The target is a DUF4296 domain-containing protein from a Bacteroidales bacterium.

Target sequence: MKNVLLIIVLFSFLSCSKKETTNKDIIPKENLSEIIADIQKAQALVNLKKDSNMTVRNLRLTDYNKEILKKHNVSEDKYNKSIDFYSSNQKEFSILLEMVSKKLK

Starting nanobody binder, numbered sequentially: QVQLVESGGGLVQAGGSLRLSCAASRSGIIPVQMGWYRQAPGKQRELVADISFNGGTNYADSVKGRFTIARDNAKNTAYLQMNSLKPEDTAVYYCNAYTLRVGEPELWGQGTQVTVSS

A model of the two together, with the target as the first chain:
Amino acid sequence: MKNVLLIIVLFSFLSCSKKETTNKDIIPKENLSEIIADIQKAQALVNLKKDSNMTVRNLRLTDYNKEILKKHNVSEDKYNKSIDFYSSNQKEFSILLEMVSKKLK
Amino acid sequence: QVQLVESGGGLVQAGGSLRLSCAASRSGIIPVQMGWYRQAPGKQRELVADISFNGGTNYADSVKGRFTIARDNAKNTAYLQMNSLKPEDTAVYYCNAYTLRVGEPELWGQGTQVTVSS
Repeated sequence: MKNVLLIIVLFSFLSCSKKETTNKDIIPKENLSEIIADIQKAQALVNLKKDSNMTVRNLRLTDYNKEILKKHNVSEDKYNKSIDFYSSNQKEFSILLEMVSKKLK
Repeated sequence: QVQLVESGGGLVQAGGSLRLSCAASRSGIIPVQMGWYRQAPGKQRELVADISFNGGTNYADSVKGRFTIARDNAKNTAYLQMNSLKPEDTAVYYCNAYTLRVGEPELWGQGTQVTVSS
């Protein structure tokens, strides 16, 4: 059955190259834009407090960011790697930020 | 580690102009926002202007119409054009930037003195 063996070999190739490397370490752009929008909203809430103590402001941002990442079931490392990946390409970064801007309206 | 390199301060007479520059030195990491704060003796540090990667700007009321912020994303550099300078603009001007990474502090330059004489 030559055709069946060829199909199995092709699926094995496709299975091995299921973009596992690219998808595993990088958050898809749409999902990442939702996370960034949540972080930007948290930053806006902290800024409205008008707290002049930078240490207190940073601690509040840290707490909000932890809860946002937990809500989206992503690690800080995966989030930061995804930011680095998209921000290394100006066109892709601009697209990502435009998606975020639409979510903040 | 990203560093901010500031330039362009100095002494100028009232009504004059200065242009500040701020370059983010680390390649491959693009700040989502860059801008300037200023601090005069005896005053709190205040926002002057900022600009996002996509070009959105924000200005303090005291500088609107006189100052213009711009950004060259290819060079990761922001520029503050300060026109119609007043003695009240005298301050140390600090470049500020941040990325969208979490767990890292925002970045600050060393500051550059701007002195506007009457």

All structures and binding effects described here are predicted by computation rather than measured.

## Variant 1

The binder receives F53L, Y98E and L100I. In CDR2, F53 lies against target Q90, F93, S94 and L97. In CDR3, Y98 has no stable contact, while L100 touches target I36, I83 and F93 and hydrogen-bonds through its backbone to Y79.

With these replacements, predicted affinity holds about steady, and the parent sequence stays. The binder shifts: I100 preserves the leucine's contacts, L53 keeps only target L97, and binder E98 forms a salt bridge with target R57. The new charge pair may offset the lost packing.

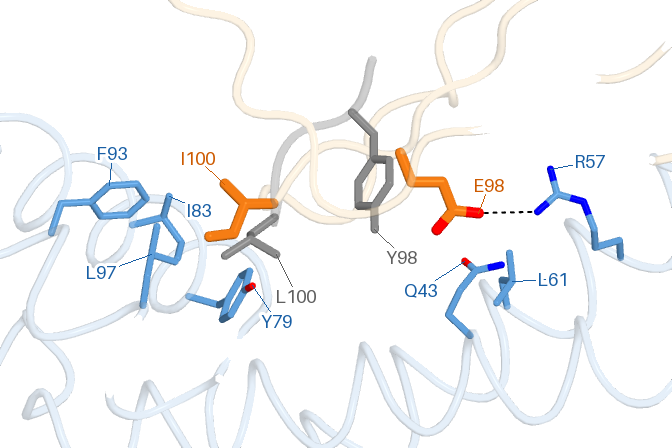
L100I and Y98E near target R57, I83 and F93, with old side chains gray, new ones orange and target residues blue. Each close-up shows one of several predicted models, with close polar atoms joined by dashes; the text counts only contacts that most of the models share.

## Variant 2

F53W enlarges the ring beside target F93, while Y98D and E106I alter CDR3 residues without stable contacts.

The variant is predicted to engage the target about as strongly as the parent sequence, which is retained. W53 touches target S94 and L97, and the other two remain unengaged. A larger aromatic seems tolerable here.

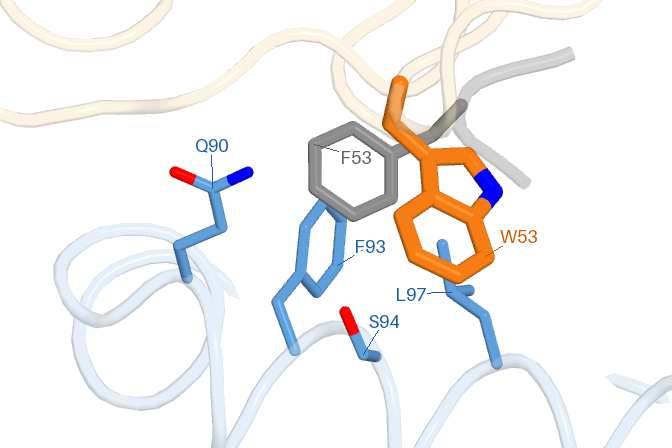
F53W beside target Q90, F93, S94 and L97.

## Variant 3

G28W replaces a CDR1 glycine that grazes target S87 and S88, and F53L again removes the ring beside F93.

This form grips less tightly in the model and is discarded. W28 merely brushes target S87, L53 touches only L97, and the binder shifts, losing CDR1 packing against D84 and S87. Unlike in variant 1, nothing appears to compensate adequately.

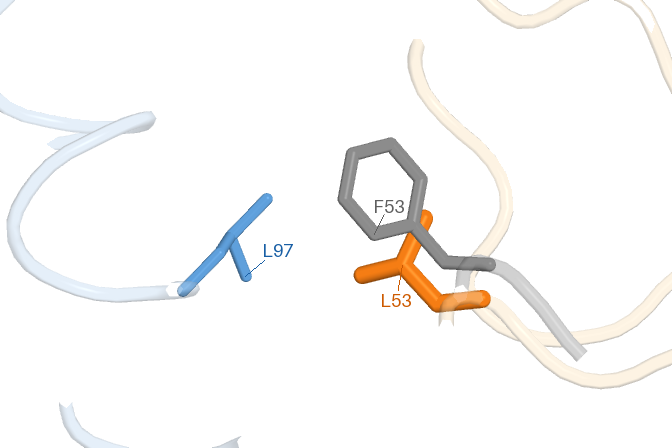
F53L near target L97, with the old binder overlaid on the new pose.

## Variant 4

Y98F removes a hydroxyl from an unengaged binder residue, and L100E puts a charge against target I36, I83 and F93.

The pair is predicted to hinder binding and is dropped. In a shifted pose, F98 finds target N58 and L61, but E100 loses I36 and F93. A carboxylate probably suits this hydrophobic patch poorly.

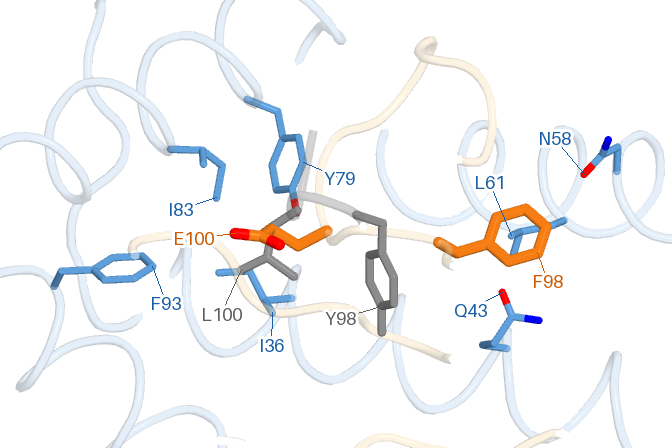
L100E and Y98F near target I36, L61, I83 and F93.

## Variant 5

V32K and F53R replace two binder residues touching target L97. R101E reverses a CDR3 charge that forms a salt bridge with target D84.

Relative to the parent sequence, which stays, the set is predicted to strongly disfavor complex formation. No reliable pose emerges. Charges on a hydrophobic surface and repulsion from target D84 are both plausible causes.

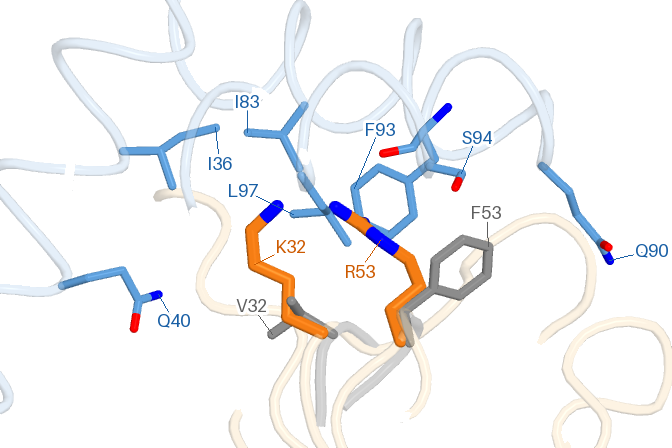
F53R and V32K near target F93 and L97, with the variant overlaid on the earlier pose.

## Variant 6

R101K changes the binder's partner for target D84. V102A shortens a CDR3 residue that touches target N65, E76 and Y79 and makes a backbone hydrogen bond to N80.

The computed consequence is little difference, so neither is kept. K101 preserves the salt bridge, and A102 keeps the backbone bond while losing target N65. Positive charge and backbone placement may matter more than exact shape.

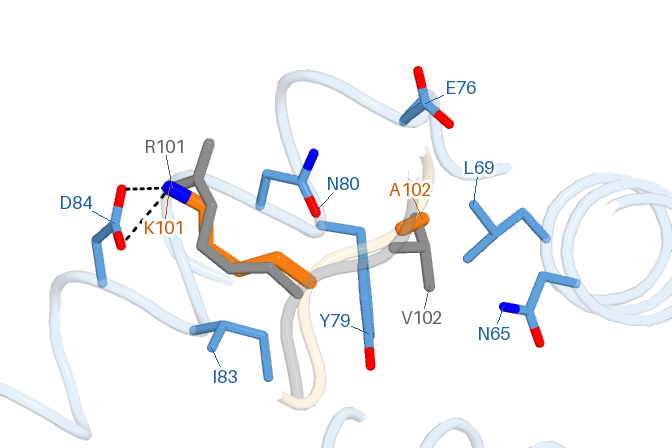
V102A and R101K near target E76, Y79, N80 and D84.

## Variant 7

G28N adds a side chain near target S87 and S88, and V102T adds a hydroxyl beside E76 and Y79.

When the binder carries both, predicted affinity rises, and this becomes the parent sequence. N28 rests against target S88, while T102 retains the valine's packing and adds hydrogen bonds to E76 and N80. Either could account for the gain.

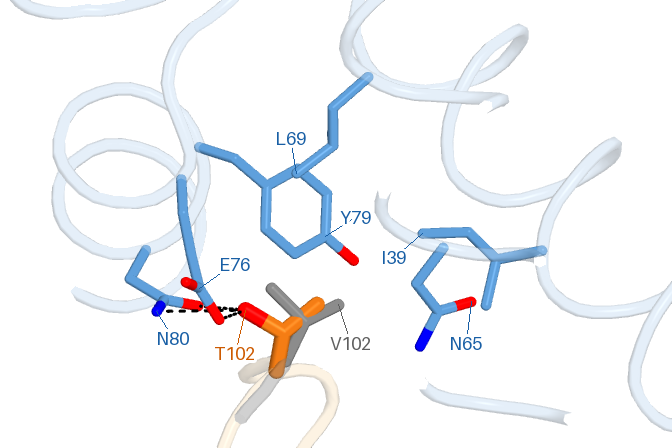
V102T among target N65, E76, Y79 and N80.

## Variant 8

I30S shrinks a CDR1 residue that touches target S87, Q90 and F93. V32P alters a contact with target L97, and T102V removes the hydroxyl bonded to E76 and N80.

The variant is expected to bind less strongly than the parent sequence and is set aside. P32 adds target F93, but S30 packs only on F93, though its backbone still bonds to S87. Reduced packing and the missing hydroxyl bonds may both contribute.

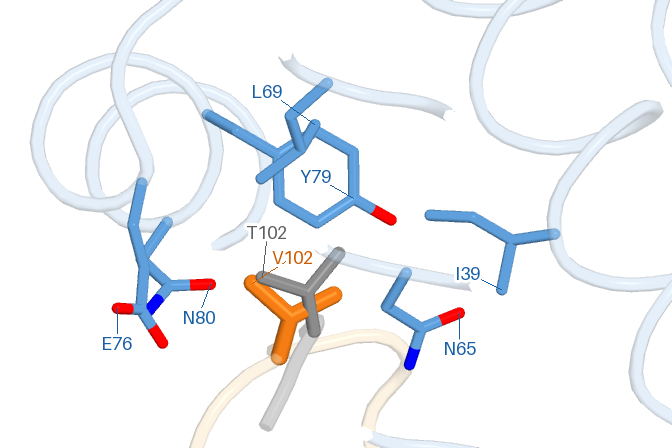
T102V near target E76, Y79 and N80, with the old binder overlaid on the new pose.

## Variant 9

I30T, F53D and L100V shrink three binder side chains that all touch target F93.

This form grips far less tightly in the model and is discarded. The pose moves, D53 only grazes target L97, and binder V100 loses target I36 and F93. Stripping away so much hydrophobic contact probably outweighs a new salt bridge from binder E106 to target R57.

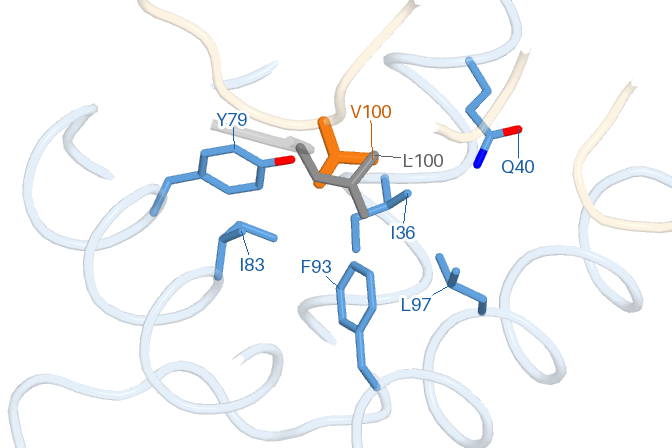
L100V near target I36, I83 and F93.

## Variant 10

P31R replaces a CDR1 proline that brushes target F93, and F53L replaces the ring packed against it.

The pair is predicted to hinder binding severely, so the parent sequence stays. R31 finds no lasting partner, L53 slides to target V100, and binder I30 loses its backbone bond to target S87. The proline may help hold the loop in shape.

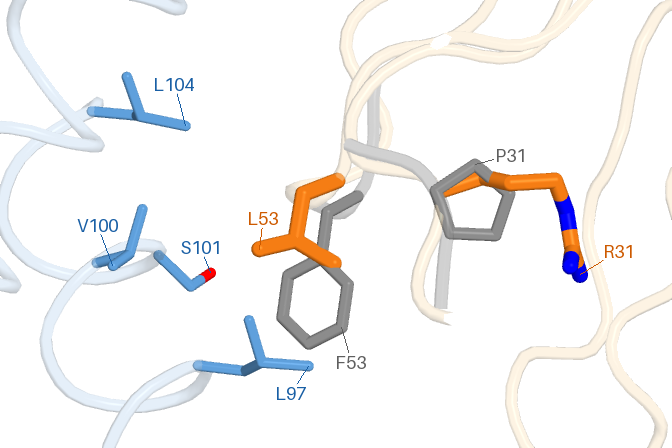
F53L and P31R near target L97 and V100, with the old binder overlaid on the new pose.

## Variant 11

F53L and L100A reduce two binder contacts with target F93, while T102P replaces the residue hydrogen-bonded to E76 and N80.

In the prediction, these strongly disfavor complex formation and are dropped. No dependable pose is found. Alanine probably leaves the hydrophobic patch unfilled, and proline has no backbone NH to donate.

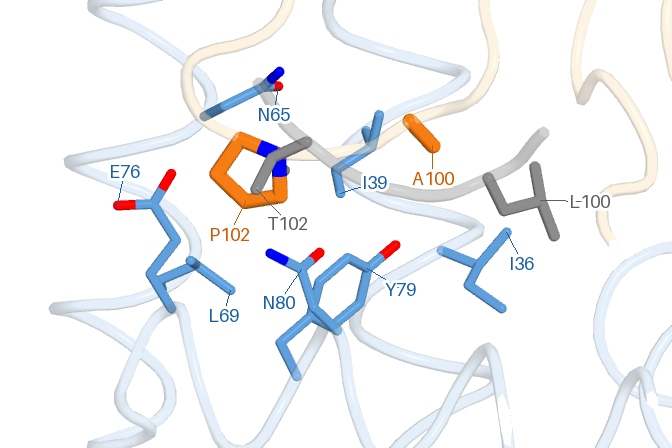
T102P and L100A near target I36, Y79 and N80.

## Variant 12

F53M puts a flexible chain in place of the ring beside target F93, and Y98A truncates a residue that now grazes target Q43.

The computed consequence is a loss, and the parent sequence stands. A98 makes no stable contact, M53 keeps only target L97, and the binder shifts. As with leucine, hydrophobicity without a ring seems insufficient to hold the pose.

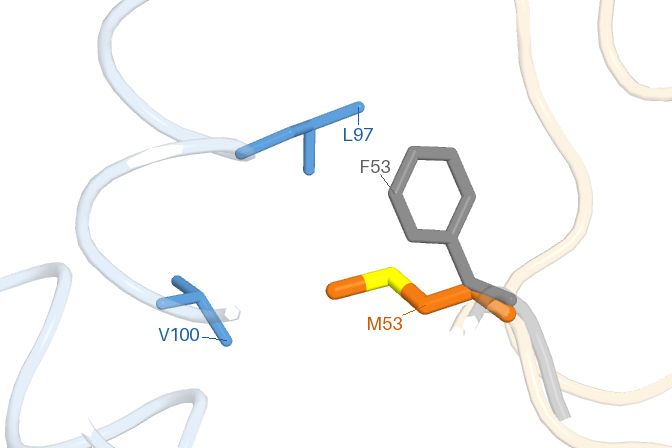
F53M near target L97 and V100, with the old binder overlaid on the new pose.

## Variant 13

Y98K replaces the tyrosine grazing target Q43, and T102V removes the hydroxyl bonded to E76 and N80.

With both replacements, predicted affinity rises, giving a new parent sequence. Binder V32 gains target F93, and binder G103 makes a backbone bond to target E76. Yet K98 has no stable partner, so the contacts do not readily explain the gain. The threonine's extra bonds appear dispensable.

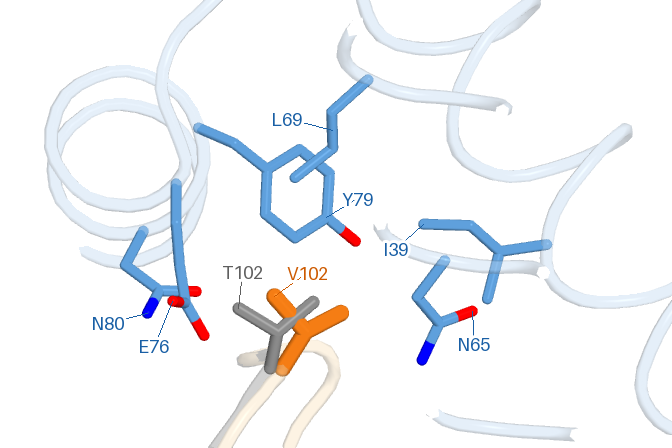
T102V among target N65, E76, Y79 and N80.

## Variant 14

N28Y enlarges the binder's contact with target S88, L100E replaces the leucine against I36, I83 and F93, and V102L extends the residue beside E76 and Y79.

The variant is predicted to engage the target far less strongly and is discarded. Y28 stays on target S88 and L102 adds I39, N65 and L69. E100 hydrogen-bonds to target Q40 but again loses I36 and F93, making it the likeliest cause.

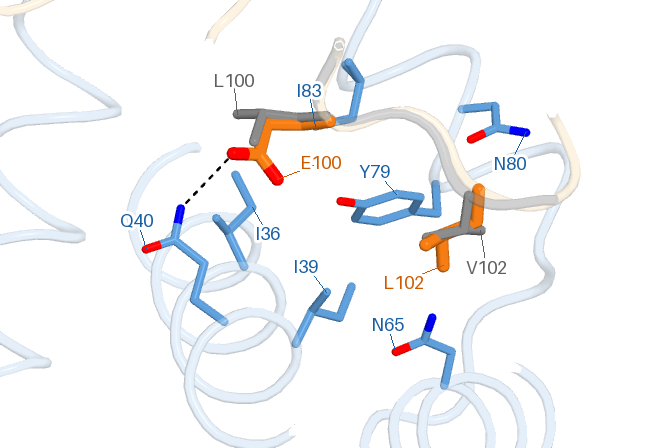
V102L and L100E near target I36, I39, Q40 and I83.

## Variant 15

N28S, I29F and I30Y remodel CDR1, where N28 touches target S88, I29 touches D84, and I30 touches S87, Q90 and F93.

This form grips less tightly in the model and is not kept. S28 only skims target S88, F29 trades D84 for S87, and Y30 spreads onto S88 and N89. Two rings may fit this largely polar stretch poorly, despite the broader contact.

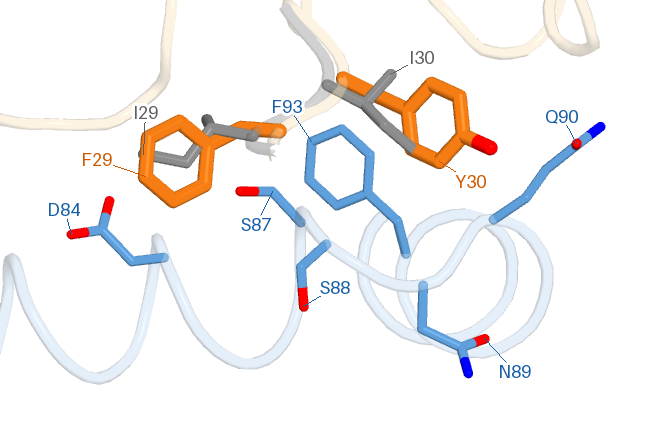
I30Y and I29F near target D84, S87, Q90 and F93.

## Variant 16

I30S and V32P alter the binder's CDR1 contacts around target F93, while N54L replaces a CDR2 residue currently without a stable partner.

The set is predicted to help binding and is carried forward. S30 hydrogen-bonds to target Q90 and the S87 backbone, P32 touches F93, and L54 packs against target S94, L97 and E98. Because I30S and V32P also appear in the weaker variant 8, the leucine is a plausible contributor, although that variant also differs at binder position 98.

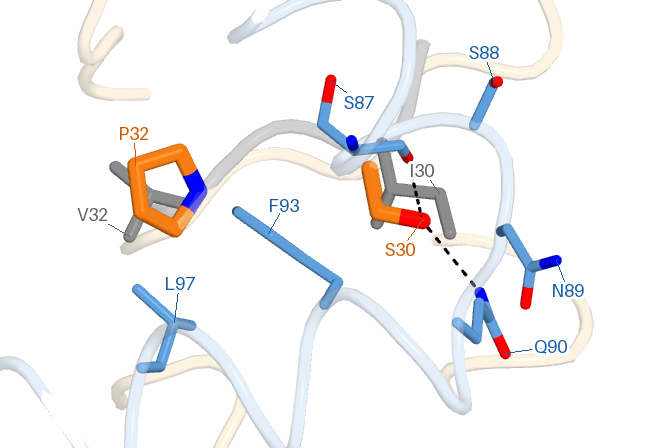
I30S and V32P near target S87, Q90, F93 and L97.

## What the target asks of a binder

The best design carries G28N, I30S, V32P, N54L and Y98K, and is predicted to bind far better than the starting nanobody.

Final sequence: QVQLVESGGGLVQAGGSLRLSCAASRSNISPPQMGWYRQAPGKQRELVADISFLGGTNYADSVKGRFTIARDNAKNTAYLQMNSLKPEDTAVYYCNAKTLRVGEPELWGQGTQVTVSS

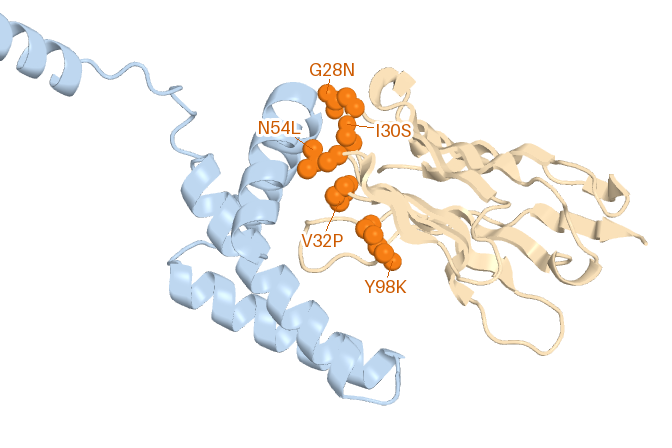
The final complex, with the target pale blue, the binder pale orange and the changed side chains as orange spheres.

The predictions favor hydrophobic coverage of the target's helical surface at I36, I83, F93 and L97. The binder supplies it with an aromatic at position 53, leucine or isoleucine at 100, and leucine at 54 beside proline at 32.

Around this core, they favor a positive charge at binder position 101 facing target D84, and valine, threonine or alanine at 102 with its backbone bonded to target N80. In CDR1, the favored combination has asparagine at 28 against target S88 and serine at 30 bonding to S87 and Q90, with I29 and P31 preserved. Lysine at 98 accompanies a gain without a clear structural role.

Variants generally fare worse in the models when they place charge on the hydrophobic patch, shrink binder position 100, remove the ring at 53 or add bulky residues to CDR1. Since every variant combines replacements, these preferences remain inferences.